# Reading a nanobody interface on a bacterial phospholipase

The target is a phospholipase from Oceanobacillus luteolus, or possibly one domain of it.

Target sequence: MNRAPINGRGWCIFPGYRWCGPGCNGPGYPTNAVDACCMRHDLCLQQGRDRCYCDYMFLECLRPYLDGPYPENRHARLMYHTIRLKTKFTCR

The binder is a nanobody, numbered sequentially along its chain rather than by an antibody scheme.

Starting nanobody: QVQLQESGGGLVQAGDSLRLSCTTSGSTFSRLDMGWFRQAPGEEREFGASIFAGGNAFYADSVKGRFTISRDNAKNTVYLQMNSLKAEDTAVYYCAATYGLRIFRPSDYDYWGQGTQVTVSS

In silico complex, binder last:
């Protein structure tokens, strides 16, 4: 079968995620709401859209999850602040 | 704490459209993940459609292309637009909500409405 190997997900930066991280590109449904934001971001980039646009949309997707008690909320905060800093220096 | 109230159910003919609404109270709606489930007589409650607070929507295969879930944070309301209704869509439709960040199974949801009947006559 010509399916990508399981390690084709690369290095997902959080346990149990499918879409968050370099080389972490699915396949399959996201495992949680924050992973869904990563999926939309990955698909945005795969469609050849402007990287800064995809990054801004990613930040907007994460905003509802920044304040909450679950581990996924902390993951959202980490990614939000990292990407916001990146966009500050690399996007106009 | 979170209270959900569905509306918009009723009796329609096959091929018709119907829009369900679910209004929330007692919470921060903009952080809630929302879903619609349905239960036909004698069957288990099944996933229909769901939408994360971040805007991503997902659908059961049986309704994909016919149903659209959307949310209006200003009105604390989630909608289910149901087009091209079929007799097999007849069920009690339940609105559900969670802060738990997972949205595909009934066990993922903490808060439930009382349900609204949708009946599609052929």
């Amino acid at each position: 079968m010509n399916r990508a190997p399981i390690n084709g997900r690369g290095w997902c930066i959080f346990p149990g995620y499918r879409w968050c991280g370099p080389g972490c590109n699915g396949p399959g449904y996201p495992t949680n709401a924050v992973d869904a934001c990563c999926m939309r971001h990955d698909l945005c980039l795969q469609q050849g859209r402007d990287r800064c646009y995809c990054d801004y949309m990613f930040l907007e997707c994460l905003r509802p999850y920044l304040d909450g008690p679950y581990p996924e909320n902390r993951h959202a905060r980490l990614m939000y602040h990292t990407i916001r800093l990146k966009t500050k220096f690399t996007c106009r | 704490q979170v209270q959900l109230q569905e509306s918009g159910g009723g009796l329609v003919q096959a091929g018709d459209s119907l829009r369900l609404s679910c209004t929330t109270s007692g919470s921060t709606f903009s952080r809630l993940d929302m879903g619609w489930f349905r239960q036909a007589p004698g069957e288990e409650r099944e996933f229909g459609a769901s939408i994360f607070a971040g805007g991503n929507a997902f659908y059961a295969d049986s309704v994909k292309g016919r149903f659209t879930i959307s949310r209006d944070n200003a009105k604390n309301t989630v909608y289910l637009q149901m087009n091209s209704l079929k007799a097999e869509d007849t069920a009690v439709y339940y609105c559900a909500a969670t802060y738990g960040l997972r949205i595909f199974r009934p066990s993922d949801y903490d808060y439930w409405g009382q349900g609204t009947q949708v009946t599609v006559s052929s």

The site combines helical target residues, including A33, A36, M39, R40, C61 and E72, with loop residues such as Y29, P30, N32, P64, Y65, D67 and Y70. All structures and binding outcomes here are computational predictions, not experimental measurements. Each candidate is a mutation of the parent, the best design so far, and is compared with it.

## The hydrophobic contacts of CDR3 and CDR2

F104L changes a CDR3 phenylalanine that rests against target Y29. The calculation strongly disfavors it. No reliable pose emerges, which suggests that leucine cannot replace the broad contact between aromatic rings.

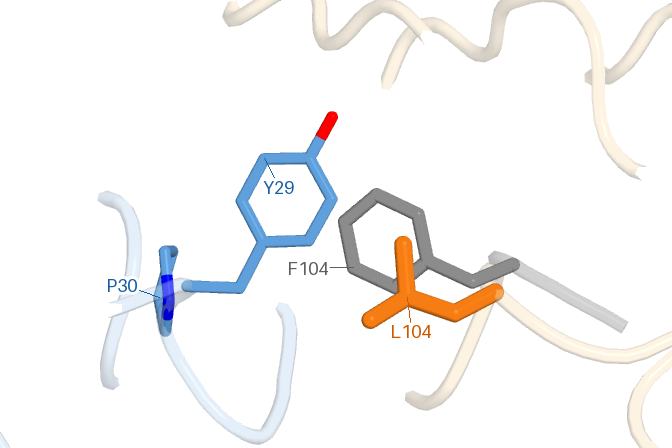
F104L near target Y29 and P30, with the old side chain in gray, the new one in orange and target residues in blue. Each close-up shows one of several predicted models, with close polar atoms joined by dashes; some don't hold up in repeat predictions, and the text doesn't count them.

Nearby, L101 sits among target A33, Y65, Y70 and E72, and its backbone hydrogen bonds to that of A33. With L101S, predicted binding is weaker and the pose is uncertain. Serine could still make the backbone bond, so the likely cost is the lost nonpolar packing.

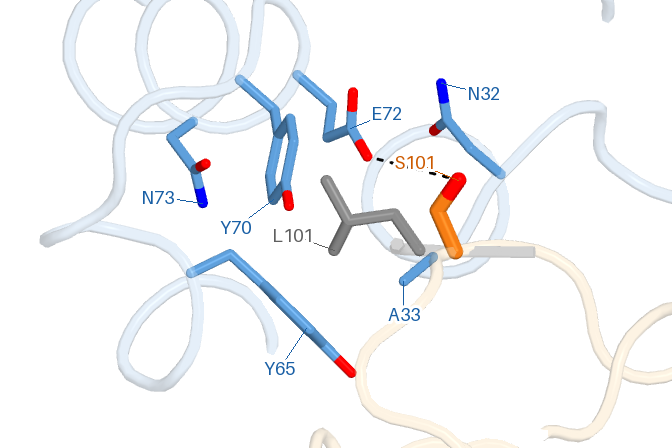
L101S with target N32, A33, Y65, Y70, E72 and N73.

In CDR2, F58 lies against target Y29, P30 and M39. F58S is expected to be a much weaker binder, and the model cannot place it with confidence. A small polar side chain probably leaves this greasy patch uncovered.

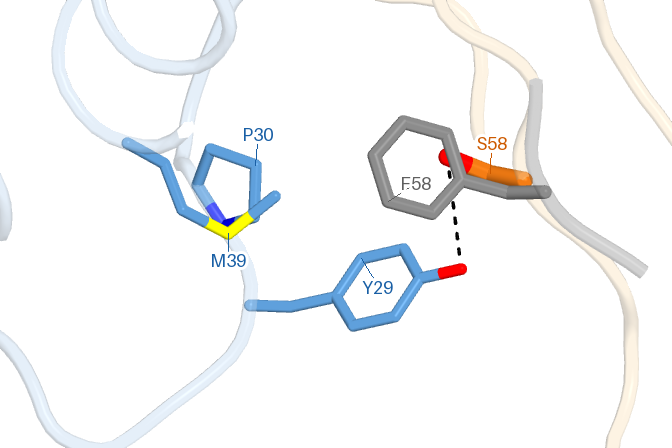
F58S beside target Y29, P30 and M39.

## Around the target's charged residues

R102I replaces a CDR3 arginine that leans on target N32 and forms a salt bridge with E72. The mutation is predicted to destabilize the complex greatly, leaving no dependable pose. Isoleucine has neither the reach nor the charge to pair with glutamate, a plausible cause.

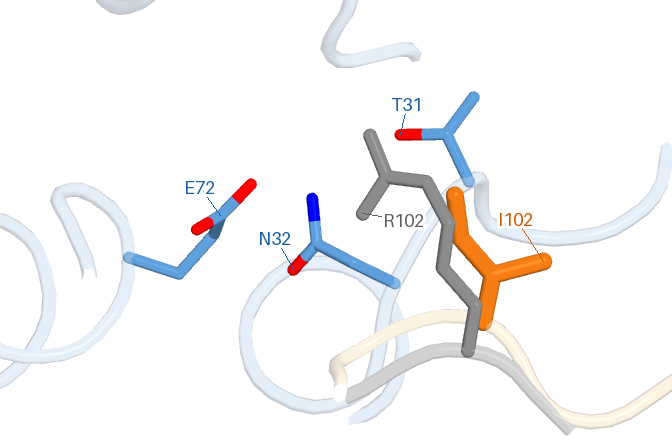
R102I, laid onto the parent's pose, with target T31, N32 and E72.

G55D adds an acidic side chain in CDR2, where glycine only grazes target R40. The calculation disfavors it and gives no trustworthy pose. The contacts do not explain why, though the loop may need glycine's backbone flexibility.

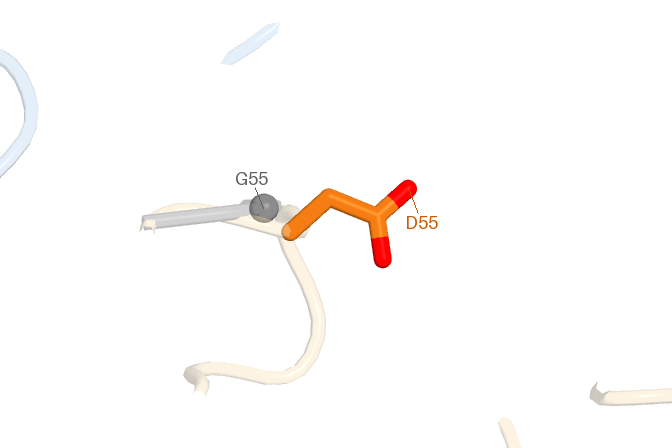
G55D, with no target residue close enough to be drawn.

R31, in CDR1, hydrogen bonds to the backbone of target D67. R31K keeps the positive charge, and its predicted binding is weaker. The pose is unresolved, but arginine's longer reach and flat, hydrogen-bonding tip may matter beyond charge alone.

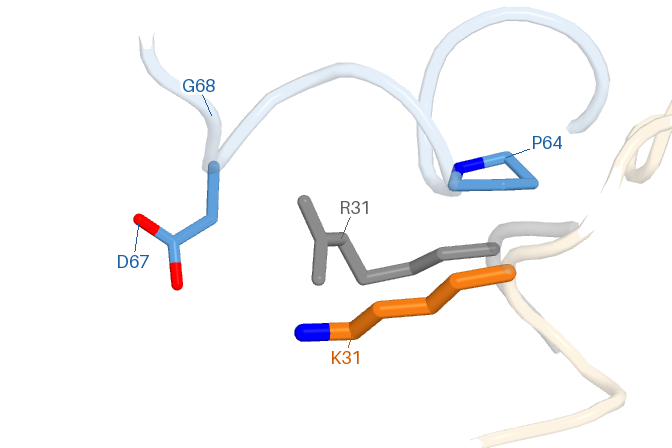
R31K near target P64, D67 and G68.

Y99R changes a CDR3 tyrosine that just brushes target Y70. It is predicted to stabilize the complex and becomes the parent. R99 now hydrogen bonds to the backbone of target D67, while binder R31 trades that role for a salt bridge with the D67 side chain. The binder's G55 backbone also gains a hydrogen bond to target R40. The benefit may come from the arginines sharing an acidic site.

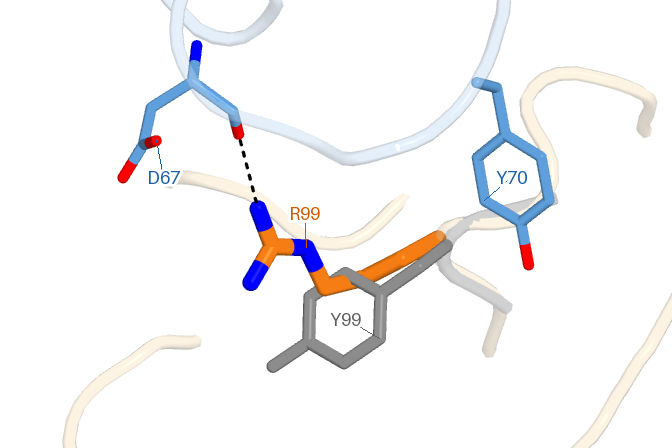
Y99R with target D67 and Y70.

## The CDR2 turn and the CDR3 tip

G54 uses its backbone to hydrogen bond with target R40 and Y65. G54S is favored by the calculation and is carried forward alongside Y99R. Serine keeps the bond to Y65, gives up the one to R40 and nestles against target C61. Its small side chain seems to fill space that glycine leaves empty.

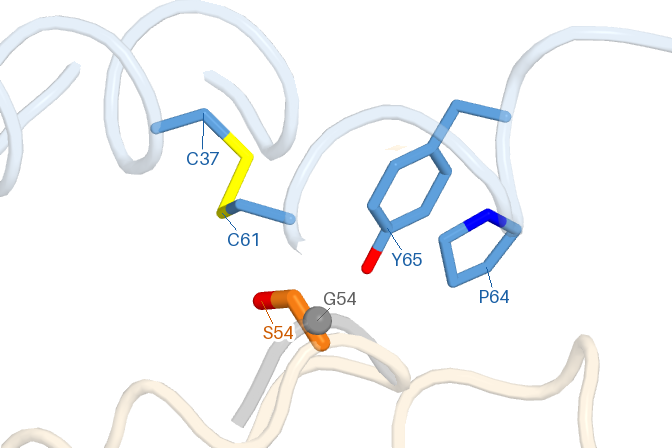
G54S among target C37, C61, P64 and Y65.

R102Q puts a neutral polar side chain in place of the arginine that contacts target N32 and pairs with E72. Predicted binding is far weaker, with no convincing pose. Glutamine and isoleucine both fall well short here, which points to the salt bridge as the feature that matters.

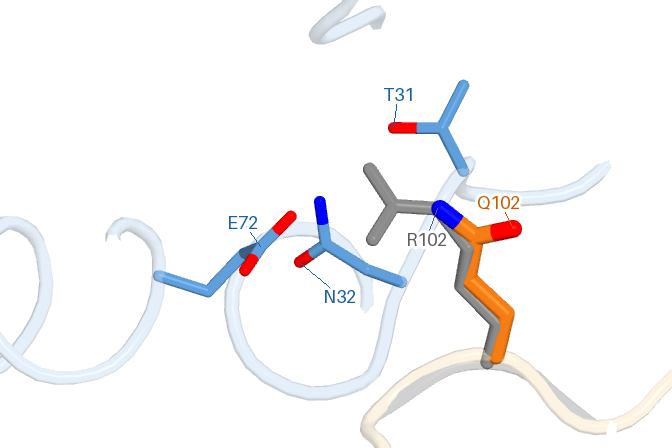
R102Q with target T31, N32 and E72.

L101F enlarges the leucine surrounded by target A33, Y65, Y70 and E72. The calculation disfavors this heavily. Phenylalanine keeps the same neighbors and the backbone bond, but binder R31 loses its salt bridge to target D67, and binder S54 moves against Y65. The ring may be too bulky to fit without shifting the loops. Given the serine result, the pocket appears to suit a medium-sized hydrophobe.

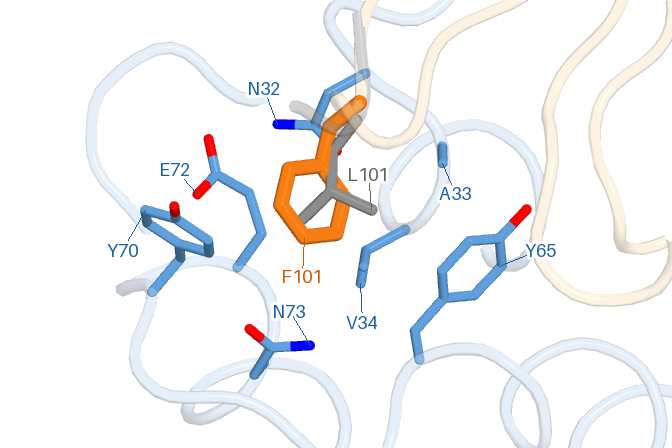
L101F with target N32, A33, V34, Y65, Y70, E72 and N73.

## Along target Y65 and the A33 to R40 helix

D33E lengthens the CDR1 aspartate that hydrogen bonds to target Y65. This candidate is expected to be a weaker binder. Glutamate keeps the bond and adds packing against Y65, as does binder S54, while binder R31 gains a bond to the target D67 backbone. However, binder N56 and R102 lose their packing against target R40 and N32, respectively. The extra length may nudge the rest of the interface out of place.

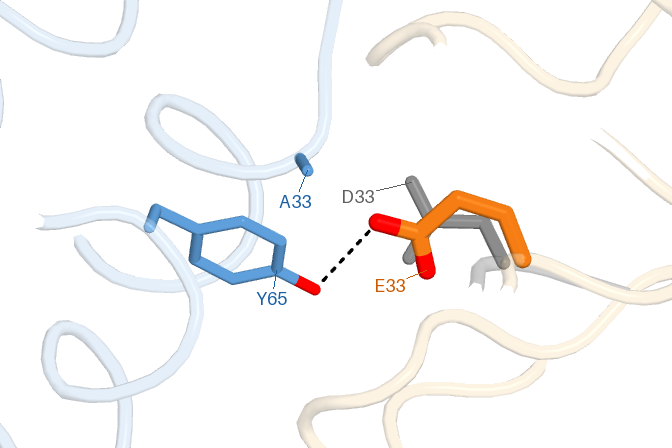
D33E beside target A33 and Y65.

F58Y adds a hydroxyl to a ring that, in this parent, covers target Y29, P30, A36 and M39. It is predicted to destabilize the complex. Tyrosine holds on to Y29 and P30 but loses A36 and M39, and binder N56 no longer packs against target R40. Like the serine result, this suggests that the patch wants a large, wholly nonpolar side chain.

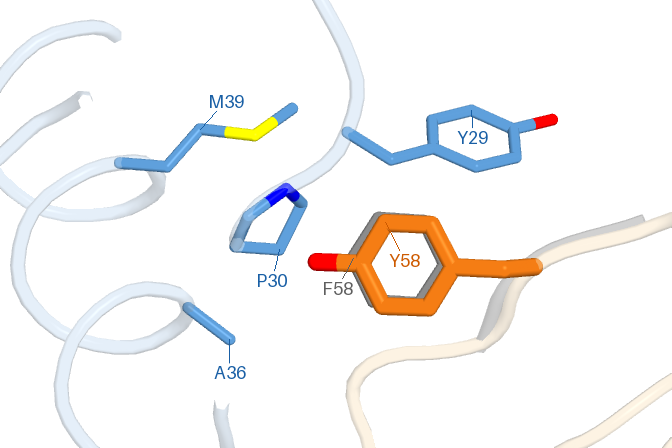
F58Y with target Y29, P30, A36 and M39.

Another CDR2 ring, F52, spans target N32, A33 and A36. For F52L, predicted binding is much weaker. Leucine reaches only A33. Binder A53 also loses its packing and backbone bond with target Y65, and binder N56 loses a bond to the A36 backbone. The ring probably both covers the helix and positions its own loop.

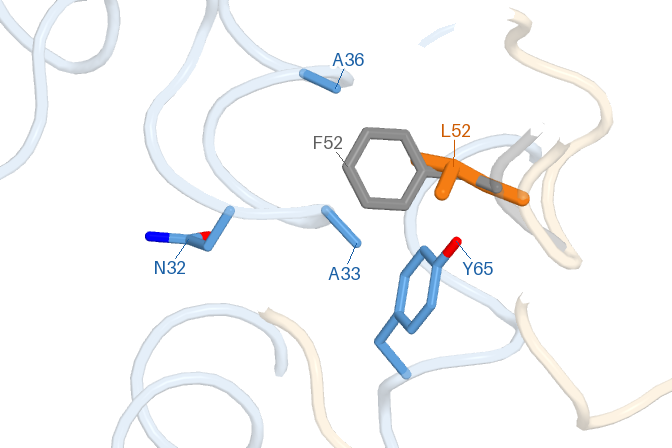
F52L with target N32, A33, A36 and Y65.

F52G removes that same side chain from target N32, A33 and A36 altogether. The calculation strongly disfavors the change. Glycine merely skims target Y65. Binder S54 picks up target P64, but binder N56 again loses its bond to A36, and binder R102 comes away from N32. Both mutations suggest that the small alanines of this helix need a broad ring over them.

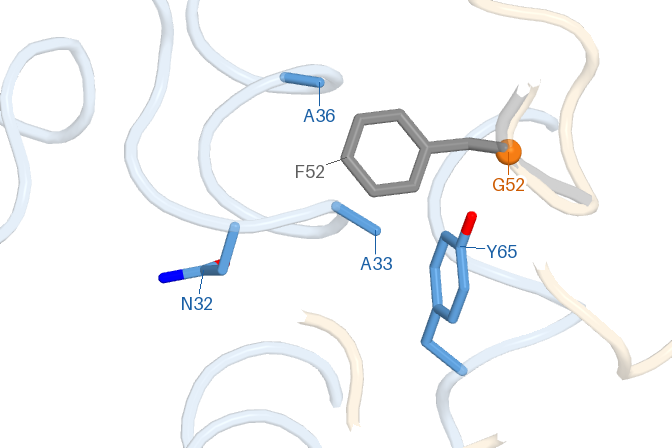
F52G with target N32, A33, A36 and Y65.

N56, in CDR2, packs against target A36 and R40, hydrogen bonding to the backbone of A36 and to R40. N56T leaves predicted binding essentially unchanged, and the parent stays. Threonine keeps both kinds of interaction with R40 but lets go of A36, so the bond to A36 seems dispensable.

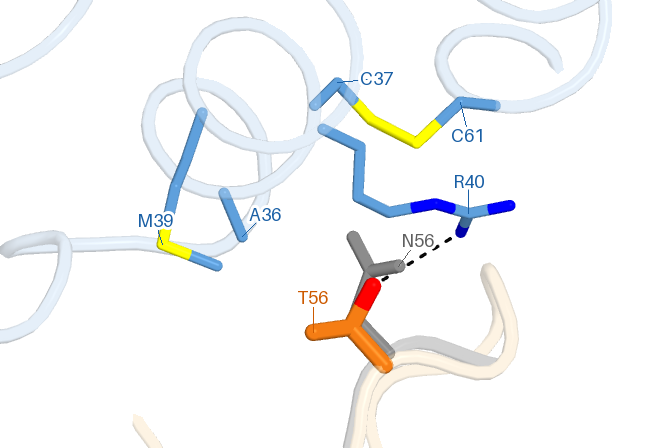
N56T near target A36, C37, M39, R40 and C61.

N56L puts a nonpolar side chain in place of the same asparagine and its hydrogen bonds to target A36 and R40. The mutation is predicted to stabilize the complex and is kept. Leucine gives up those bonds, packs against A36 and R40, and extends to target C61. Since threonine makes little difference, the gain likely comes from covering more nonpolar surface, including the hydrocarbon stem of R40.

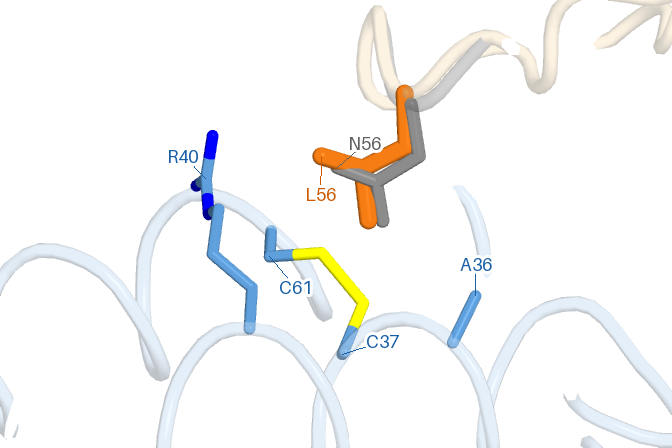
N56L with target A36, C37, R40 and C61.

## The complex as a whole

The best design is G54S + N56L + Y99R. It is expected to be a much stronger binder than the starting nanobody, and its interface is modelled with confidence.

Final nanobody: QVQLQESGGGLVQAGDSLRLSCTTSGSTFSRLDMGWFRQAPGEEREFGASIFASGLAFYADSVKGRFTISRDNAKNTVYLQMNSLKAEDTAVYYCAATRGLRIFRPSDYDYWGQGTQVTVSS

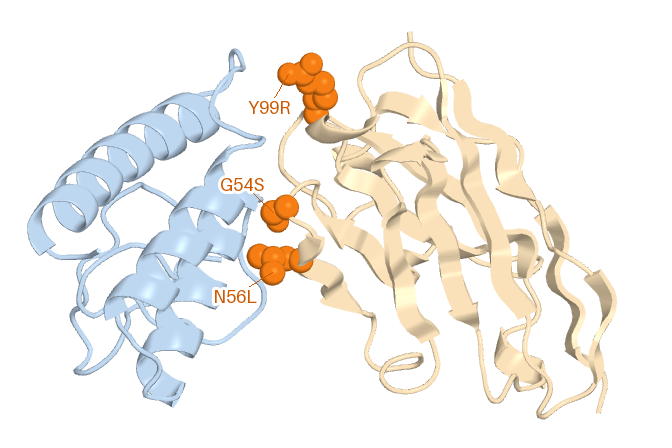
The whole final complex, with the target in pale blue, the binder in pale orange and side chains that differ from the start as orange spheres.

The predictions favor an interface carried by binder F52, F58, L101, R102 and F104. They call for phenylalanine at 52 over target N32, A33 and A36, at 58 over Y29, P30, A36 and M39, and at 104 against Y29. Leucine suits position 101, beside target Y65 and Y70, and arginine at 102 supplies the charge for target E72.

Around that core, they favor arginine at binder 31 to pair with target D67. Arginine is also preferred to tyrosine at 99, perhaps indirectly, since its own bond to D67 is not among the final contacts. A short aspartate at binder 33 suits target Y65, while serine at 54 and leucine at 56 add packing against target C61.

The changes to avoid, by these predictions, are shrinking the binder's aromatic rings, adding a hydroxyl at 58, making 101 bulky or small and polar, neutralizing 102 and putting aspartate in place of G55. Even R31K and D33E are disfavored, so this target appears to care about a side chain's length and shape as well as its charge.